Editing a minibinder against ribosomal protein eL30

The target was large ribosomal subunit protein eL30 from Ignisphaera aggregans.

Target sequence: MASQSIDNILRFVVRTGKIVIGSKNTIKLLKLGALKYVVISSNVPENIRQDIEYYSKLSNIPIIVFPGTNRELGTVLGKPFSVAVMGIIDPGQITPEILNRFIKQ

Starting binder sequence: SMTLEEAMAKLQELLEDLKEARDKLDSGDKDVIENFLKEQDKVYDFEEELFEIMKENGLSEDQAWDVLDAFFAQYD

Folding the sequences together gives this model.
Amino acid sequence: MASQSIDNILRFVVRTGKIVIGSKNTIKLLKLGALKYVVISSNVPENIRQDIEYYSKLSNIPIIVFPGTNRELGTVLGKPFSVAVMGIIDPGQITPEILNRFIKQ
Amino acid sequence: SMTLEEAMAKLQELLEDLKEARDKLDSGDKDVIENFLKEQDKVYDFEEELFEIMKENGLSEDQAWDVLDAFFAQYD
């Protein structure tokens, strides 16, 4: 079933879609309902995770938990720095069917 | 060509511009969001250039990573 890794999916979203990087940037857009998905690293700080869970529920925007550290997520996004939180504004050529498999309940 | 000091100052300026664009996002205006994305792209494009400048000035890839990590930690 899950033959595609989230790493390769996110690389394709970055290449073909529109994303926001950073917790404060992402939370601002999350509050506005201007995201399709929020992605957090497994080691995101607890206070940030709690805020994201709260605003995700209010805005009805799904959360994907990346199964790696903030450094690993940064590497996946092709960035030379750590990323604990990112938002997907436009998944580009990746369909919701694919991304929805990775949503945290 | 740009010196390392000049490049680091430029990244700082681009991140300050990005922060200002972020502060305007509360309006929810489509044009404001589009401007924010343009400012974010300027940062992304320059990060690649700065990473190469750091390596040309003798930093290892891990050292360059750590420098950029520190810049974004200040902004987040």

All structures and binding effects here came from a prediction model, so they are presumably sensible estimates, but none was measured.

The first design carried W65D in the binder's third helix and was a far poorer predicted binder. Tryptophan had lain against target R71, T75, K79, P80 and F81. Aspartate only grazed P80, and binder D69 lost its hydrogen bonds to target S82. A small, charged side chain probably suited this largely nonpolar contact badly.

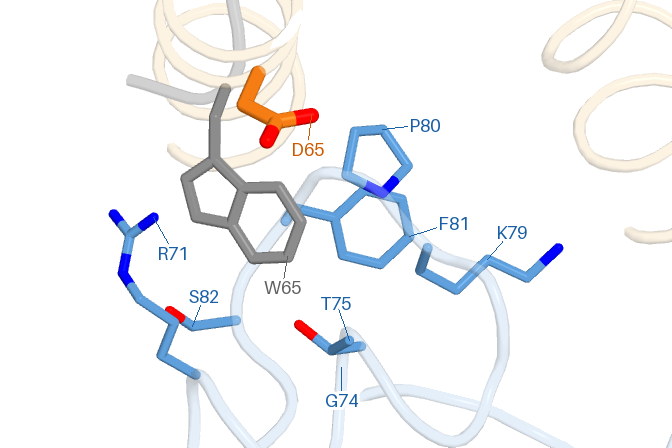
W65D near target R71, P80 and F81, with the old side chain gray, the new one orange and target residues blue. The close-ups each come from a single predicted structure, whose polar contacts are dashed; the text goes by what most predictions agree on, which may be fewer bonds.

D62E, in the same helix, was predicted to be tolerated but brought no gain. Either acid formed a salt bridge with target R71, so the extra length seemed unimportant.

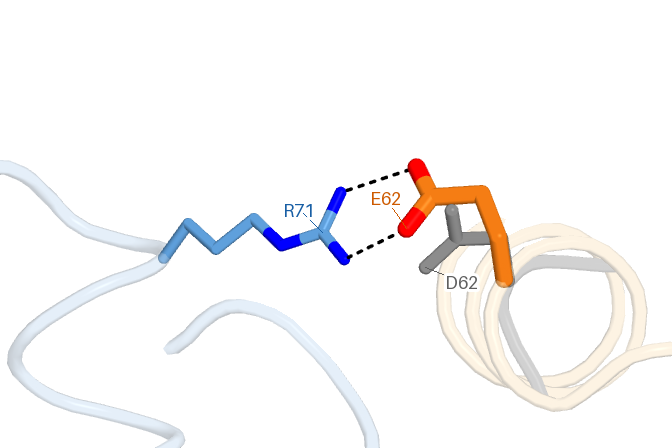
D62E beside target R71.

Together, D66G and D76S left predicted binding about the same. Glycine gave up a faint contact with target R71. At the binder's C-terminus, serine lost the aspartate's hydrogen bonds to target S23 and K24, suggesting that these were dispensable.

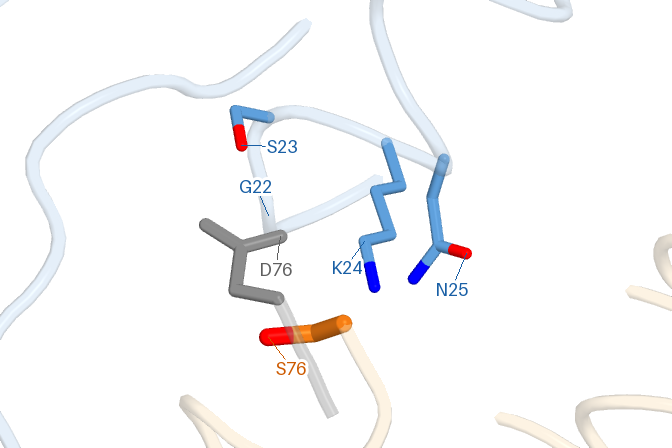
D76S with target G22, S23, K24 and N25.

The predicted effect of D66L was neutral. Aspartate had only brushed target R71, and leucine found no lasting contact.

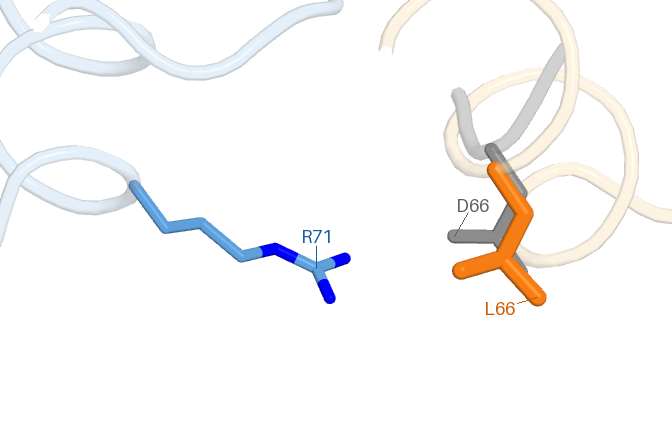
D66L near target R71.

Combining L25W, in the loop after the first helix, with L68I in the third was predicted to impair binding greatly. Tryptophan kept the contacts with target K28 and L29 and added N25, while isoleucine reached target F81 as well as P80. These added contacts did not explain the decline, and neither edit could be blamed alone.

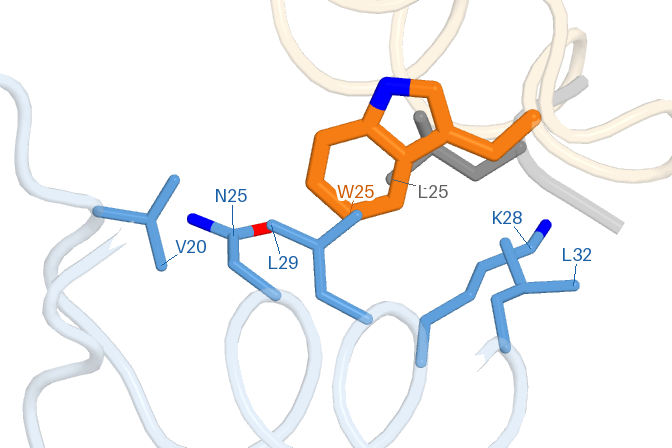
L25W among target N25, K28 and L29.

F72M, in the third helix, was predicted to improve binding, and this became the working design. Both side chains rested on target F81, though flexible methionine may have fitted more comfortably than a rigid ring. Elsewhere, binder L37 gained contact with target K18, while binder D26 and I33 lost their links to target K28 and L29, respectively.

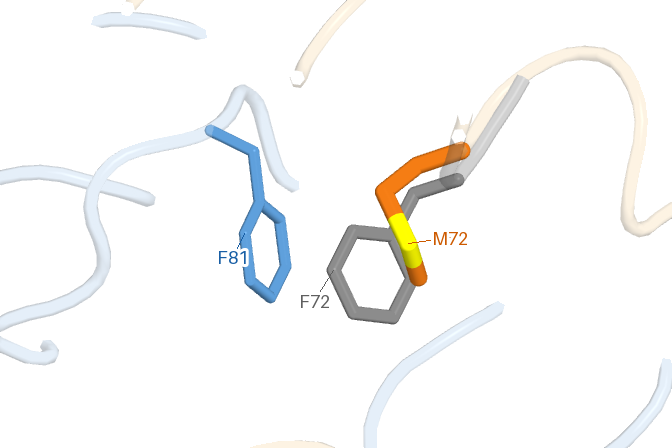
F72M against target F81.

Y44H, in the second helix, made little predicted difference and was not kept. Histidine stayed against target I21 and K79 and formed a hydrogen bond to K79, but lacked tyrosine's contact with target F81 and its bond to the I21 backbone. The gain and losses may have balanced.

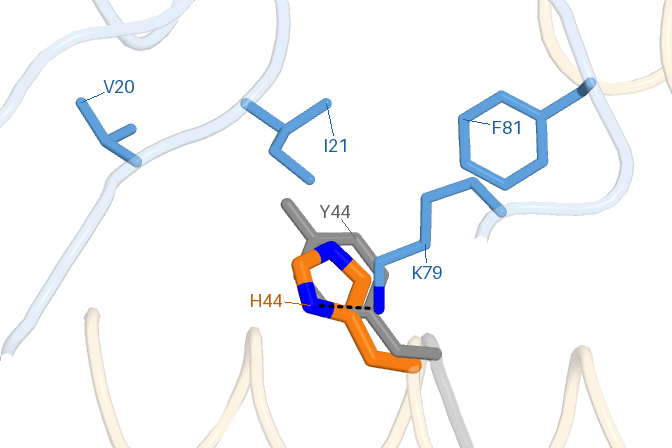
Y44H with target I21, K79 and F81.

A design pairing L37A in the second helix with the reversal M72F was a much poorer predicted binder. Leucine had touched target K18 and I89, whereas alanine scarcely reached K18. The restored phenylalanine lay against target I21 and G22 instead of F81. Either change in packing could have contributed.

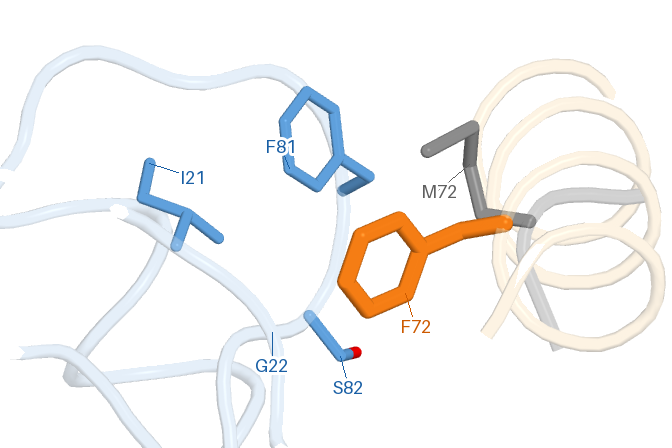
M72F near target I21, G22 and F81.

D66P with D69E was predicted to be severely damaging. Proline removed the salt bridge that binder D66 made with target R71 in the working design, and may have strained the third helix. Glutamate still formed a hydrogen bond to target S82, but no longer to its backbone.

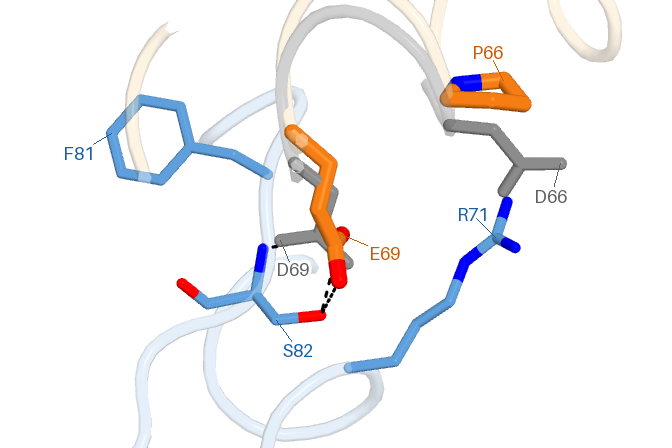
D66P and D69E with target R71, F81 and S82.

For L68R with D76Y, the predicted effect was strongly negative. Binder residue 68 shifted from target P80 to F81, and binder M72 lost its own contact with F81. Tyrosine preserved the terminal backbone hydrogen bond to target K24. Placing a charge among nonpolar groups was a plausible cause, although the arginine was not tested alone.

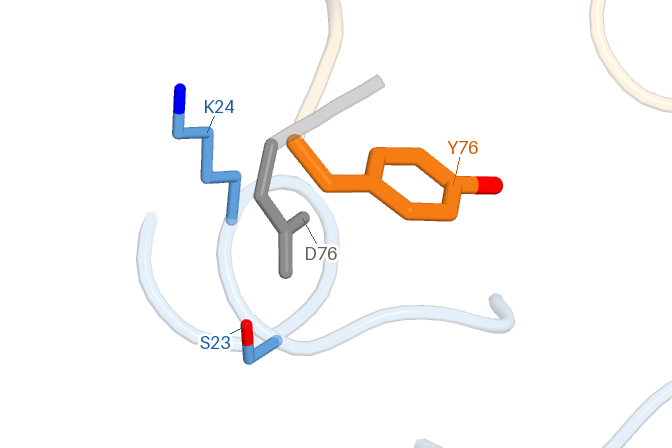
D76Y beside target S23 and K24.

W65Q and D69I together gave a far poorer predicted binder. Glutamine formed hydrogen bonds to target R71 and the P80 backbone but lost tryptophan's contact with F81. Isoleucine, having no polar side-chain atoms, could not replace the aspartate's bonds to target S82. The new bonds apparently failed to offset the combined losses.

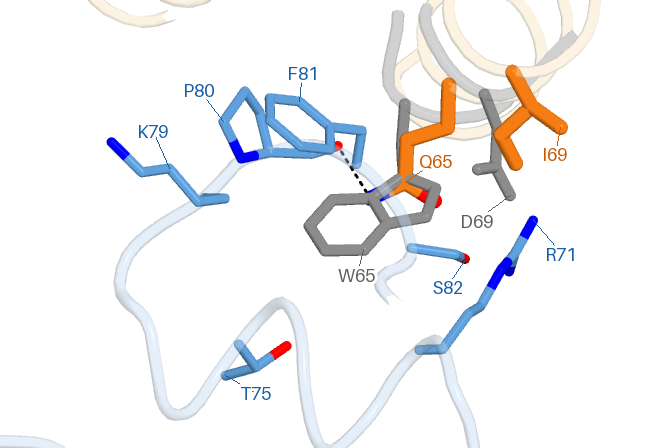
W65Q and D69I with target R71, P80, F81 and S82.

L37M was predicted to be tolerated, without benefit. Methionine retained leucine's contacts with target K18 and I89 and added I19, suggesting that either sizeable nonpolar side chain could serve.

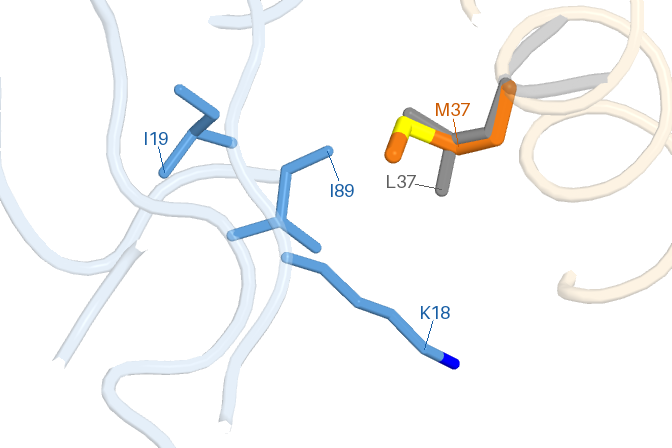
L37M among target K18, I19 and I89.

With W65I, predicted binding was essentially unchanged. Isoleucine kept the contact with target R71 but lost P80 and F81, while binder I33 regained target L29. The broad reach of tryptophan was evidently not essential in this design.

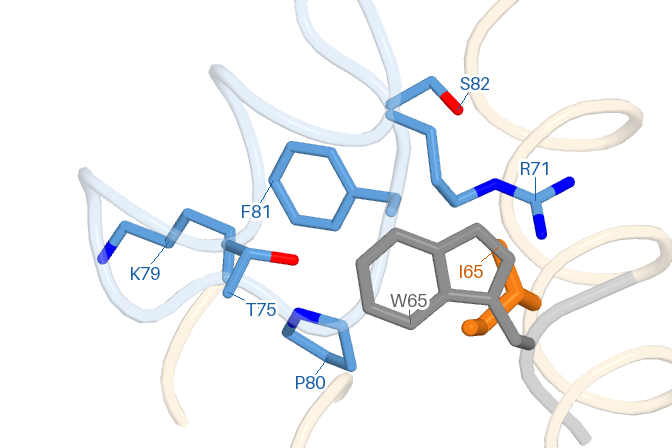
W65I near target R71, P80 and F81.

W65L was predicted to impair binding. Leucine touched target R71 and P80 and lost F81. It thus preserved more of tryptophan's contacts than isoleucine had, so the contacts did not account for the difference between these isomers.

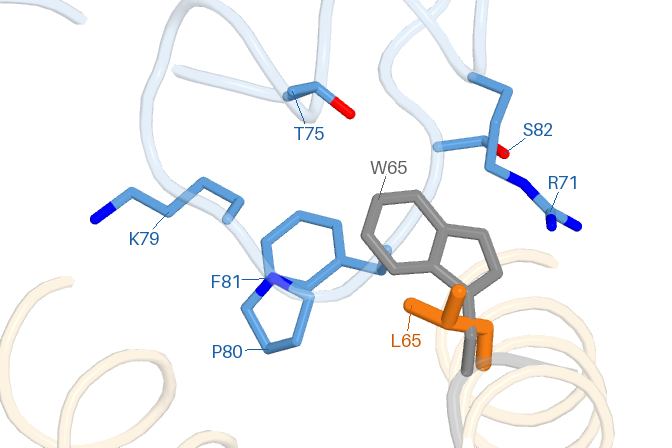
W65L near target R71, P80 and F81.

Y44H combined with E48S, both in the second helix, was predicted to be advantageous, and both joined M72 in the working design. Histidine again bonded to target K79, and serine dropped glutamate's marginal contacts with target G78 and P80. Binder E47 gained a salt bridge to target K79, while binder D62 lost its bridge to target R71. Since Y44H alone had been neutral, E48S appeared to matter, either by itself or together with histidine.

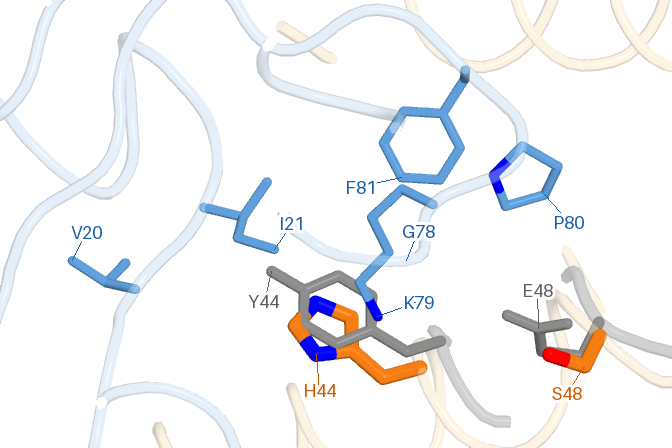
Y44H and E48S with target I21, G78, K79 and P80.

The pair F51W and D69Y had a strongly negative predicted effect. In the second helix, tryptophan rested on target P80 as phenylalanine had. Tyrosine made no stable contact, forfeiting the aspartate's hydrogen bonds to target S82 and its contact with F81. That loss was a likely contributor, though the bulkier tryptophan could not be excluded.

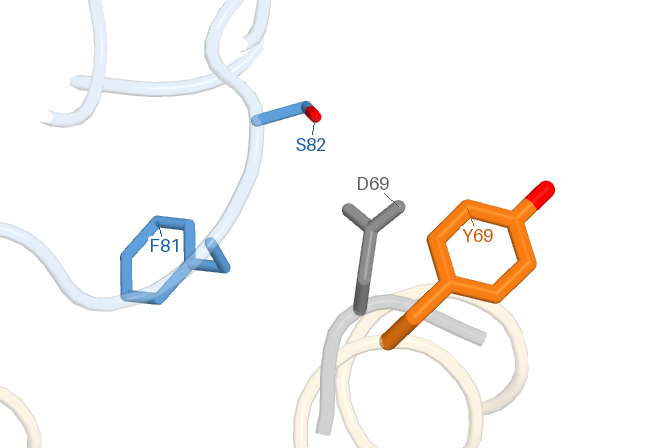
D69Y near target F81 and S82.

G28R, in the loop between the first two helices, was predicted to be neutral and was set aside. Arginine reached target L32 where glycine had no regular partner, but an extra contact at this edge brought no evident benefit.

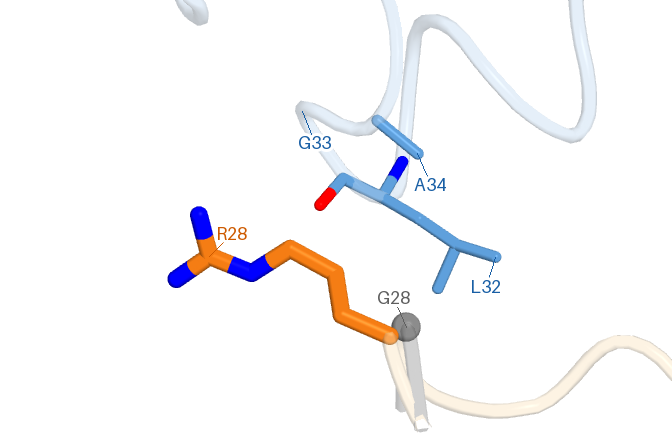
G28R with target L32, G33 and A34.

E34D plus Q40I, both in the second helix, yielded a poorer predicted binder. Neither acid at position 34 engaged the target. Glutamine had formed hydrogen bonds to the backbone of target I19 and I21, whereas isoleucine merely leaned on V20. Leaving those strand backbone groups without their partner may have been the cost.

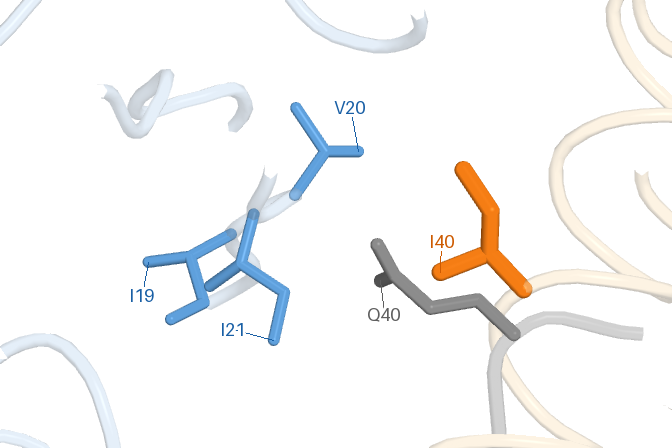
Q40I against target I19, V20 and I21.

E47A, in the second helix, was predicted to improve binding greatly and entered the working design. Alanine gave up the salt bridge to target K79 but still touched F81. Binder H44 now also met target F81, binder D62 recovered its bridge to target R71, and binder I33 returned to target L29, although binder L68 and D69 lost contact with F81. A small nonpolar group may have suited the space beside that ring better than a carboxylate, which is costly to remove from water even when paired.

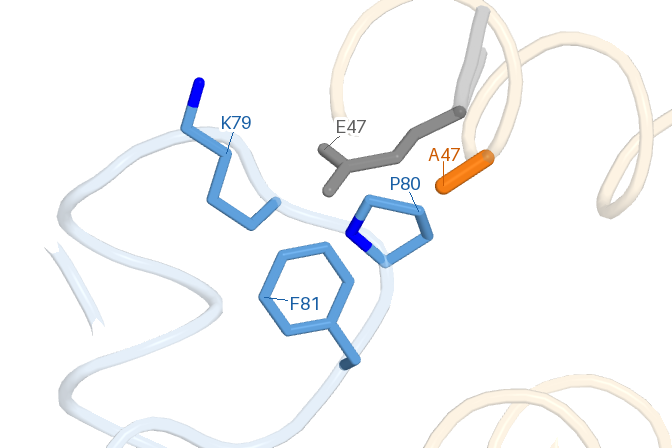
E47A with target K79, P80 and F81.

The best design overall carried Y44H, E47A, E48S and F72M. It was a far better predicted binder than the start, with a confidently modelled interface.

Final binder sequence: SMTLEEAMAKLQELLEDLKEARDKLDSGDKDVIENFLKEQDKVHDFASELFEIMKENGLSEDQAWDVLDAFMAQYD

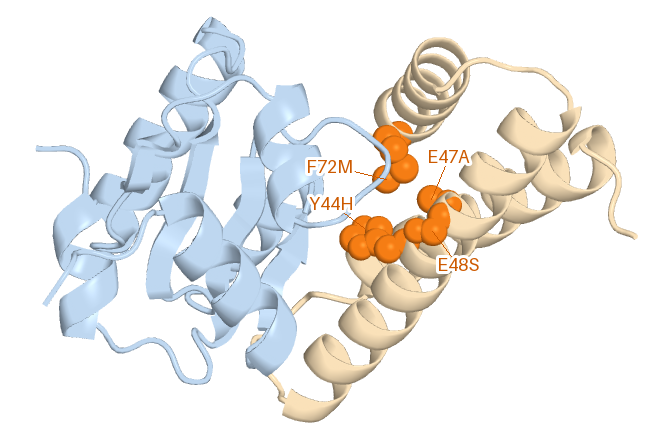
The final complex, with the target pale blue, the binder pale orange and side chains that differ from the start as orange spheres.

The predictions favored a binder that surrounded the target's K79 to S82 loop with mostly nonpolar side chains. Binder F51 and L68 met target P80, while small A47 and flexible M72 met target F81. Binder H44 bonded to target K79 and was favored in company with S48. Binder W65 spanned this loop and target R71, and isoleucine was its only tolerated replacement among those tried. A sizeable nonpolar residue at binder position 37, leucine or methionine, covered target K18 and I89.

The polar side chains that appeared most worth keeping were binder Q40, bonded to the backbone of target I19 and I21, and binder D69, bonded to target S82, although both were changed only in paired edits. Binder positions 28, 62, 66 and 76 allowed some variation. The predictions argued against glutamate at 47 and aspartate or leucine at 65. Less certainly, because other edits accompanied them, they also disfavored alanine at 37, proline at 66, arginine at 68 and tryptophan at 25 or 51.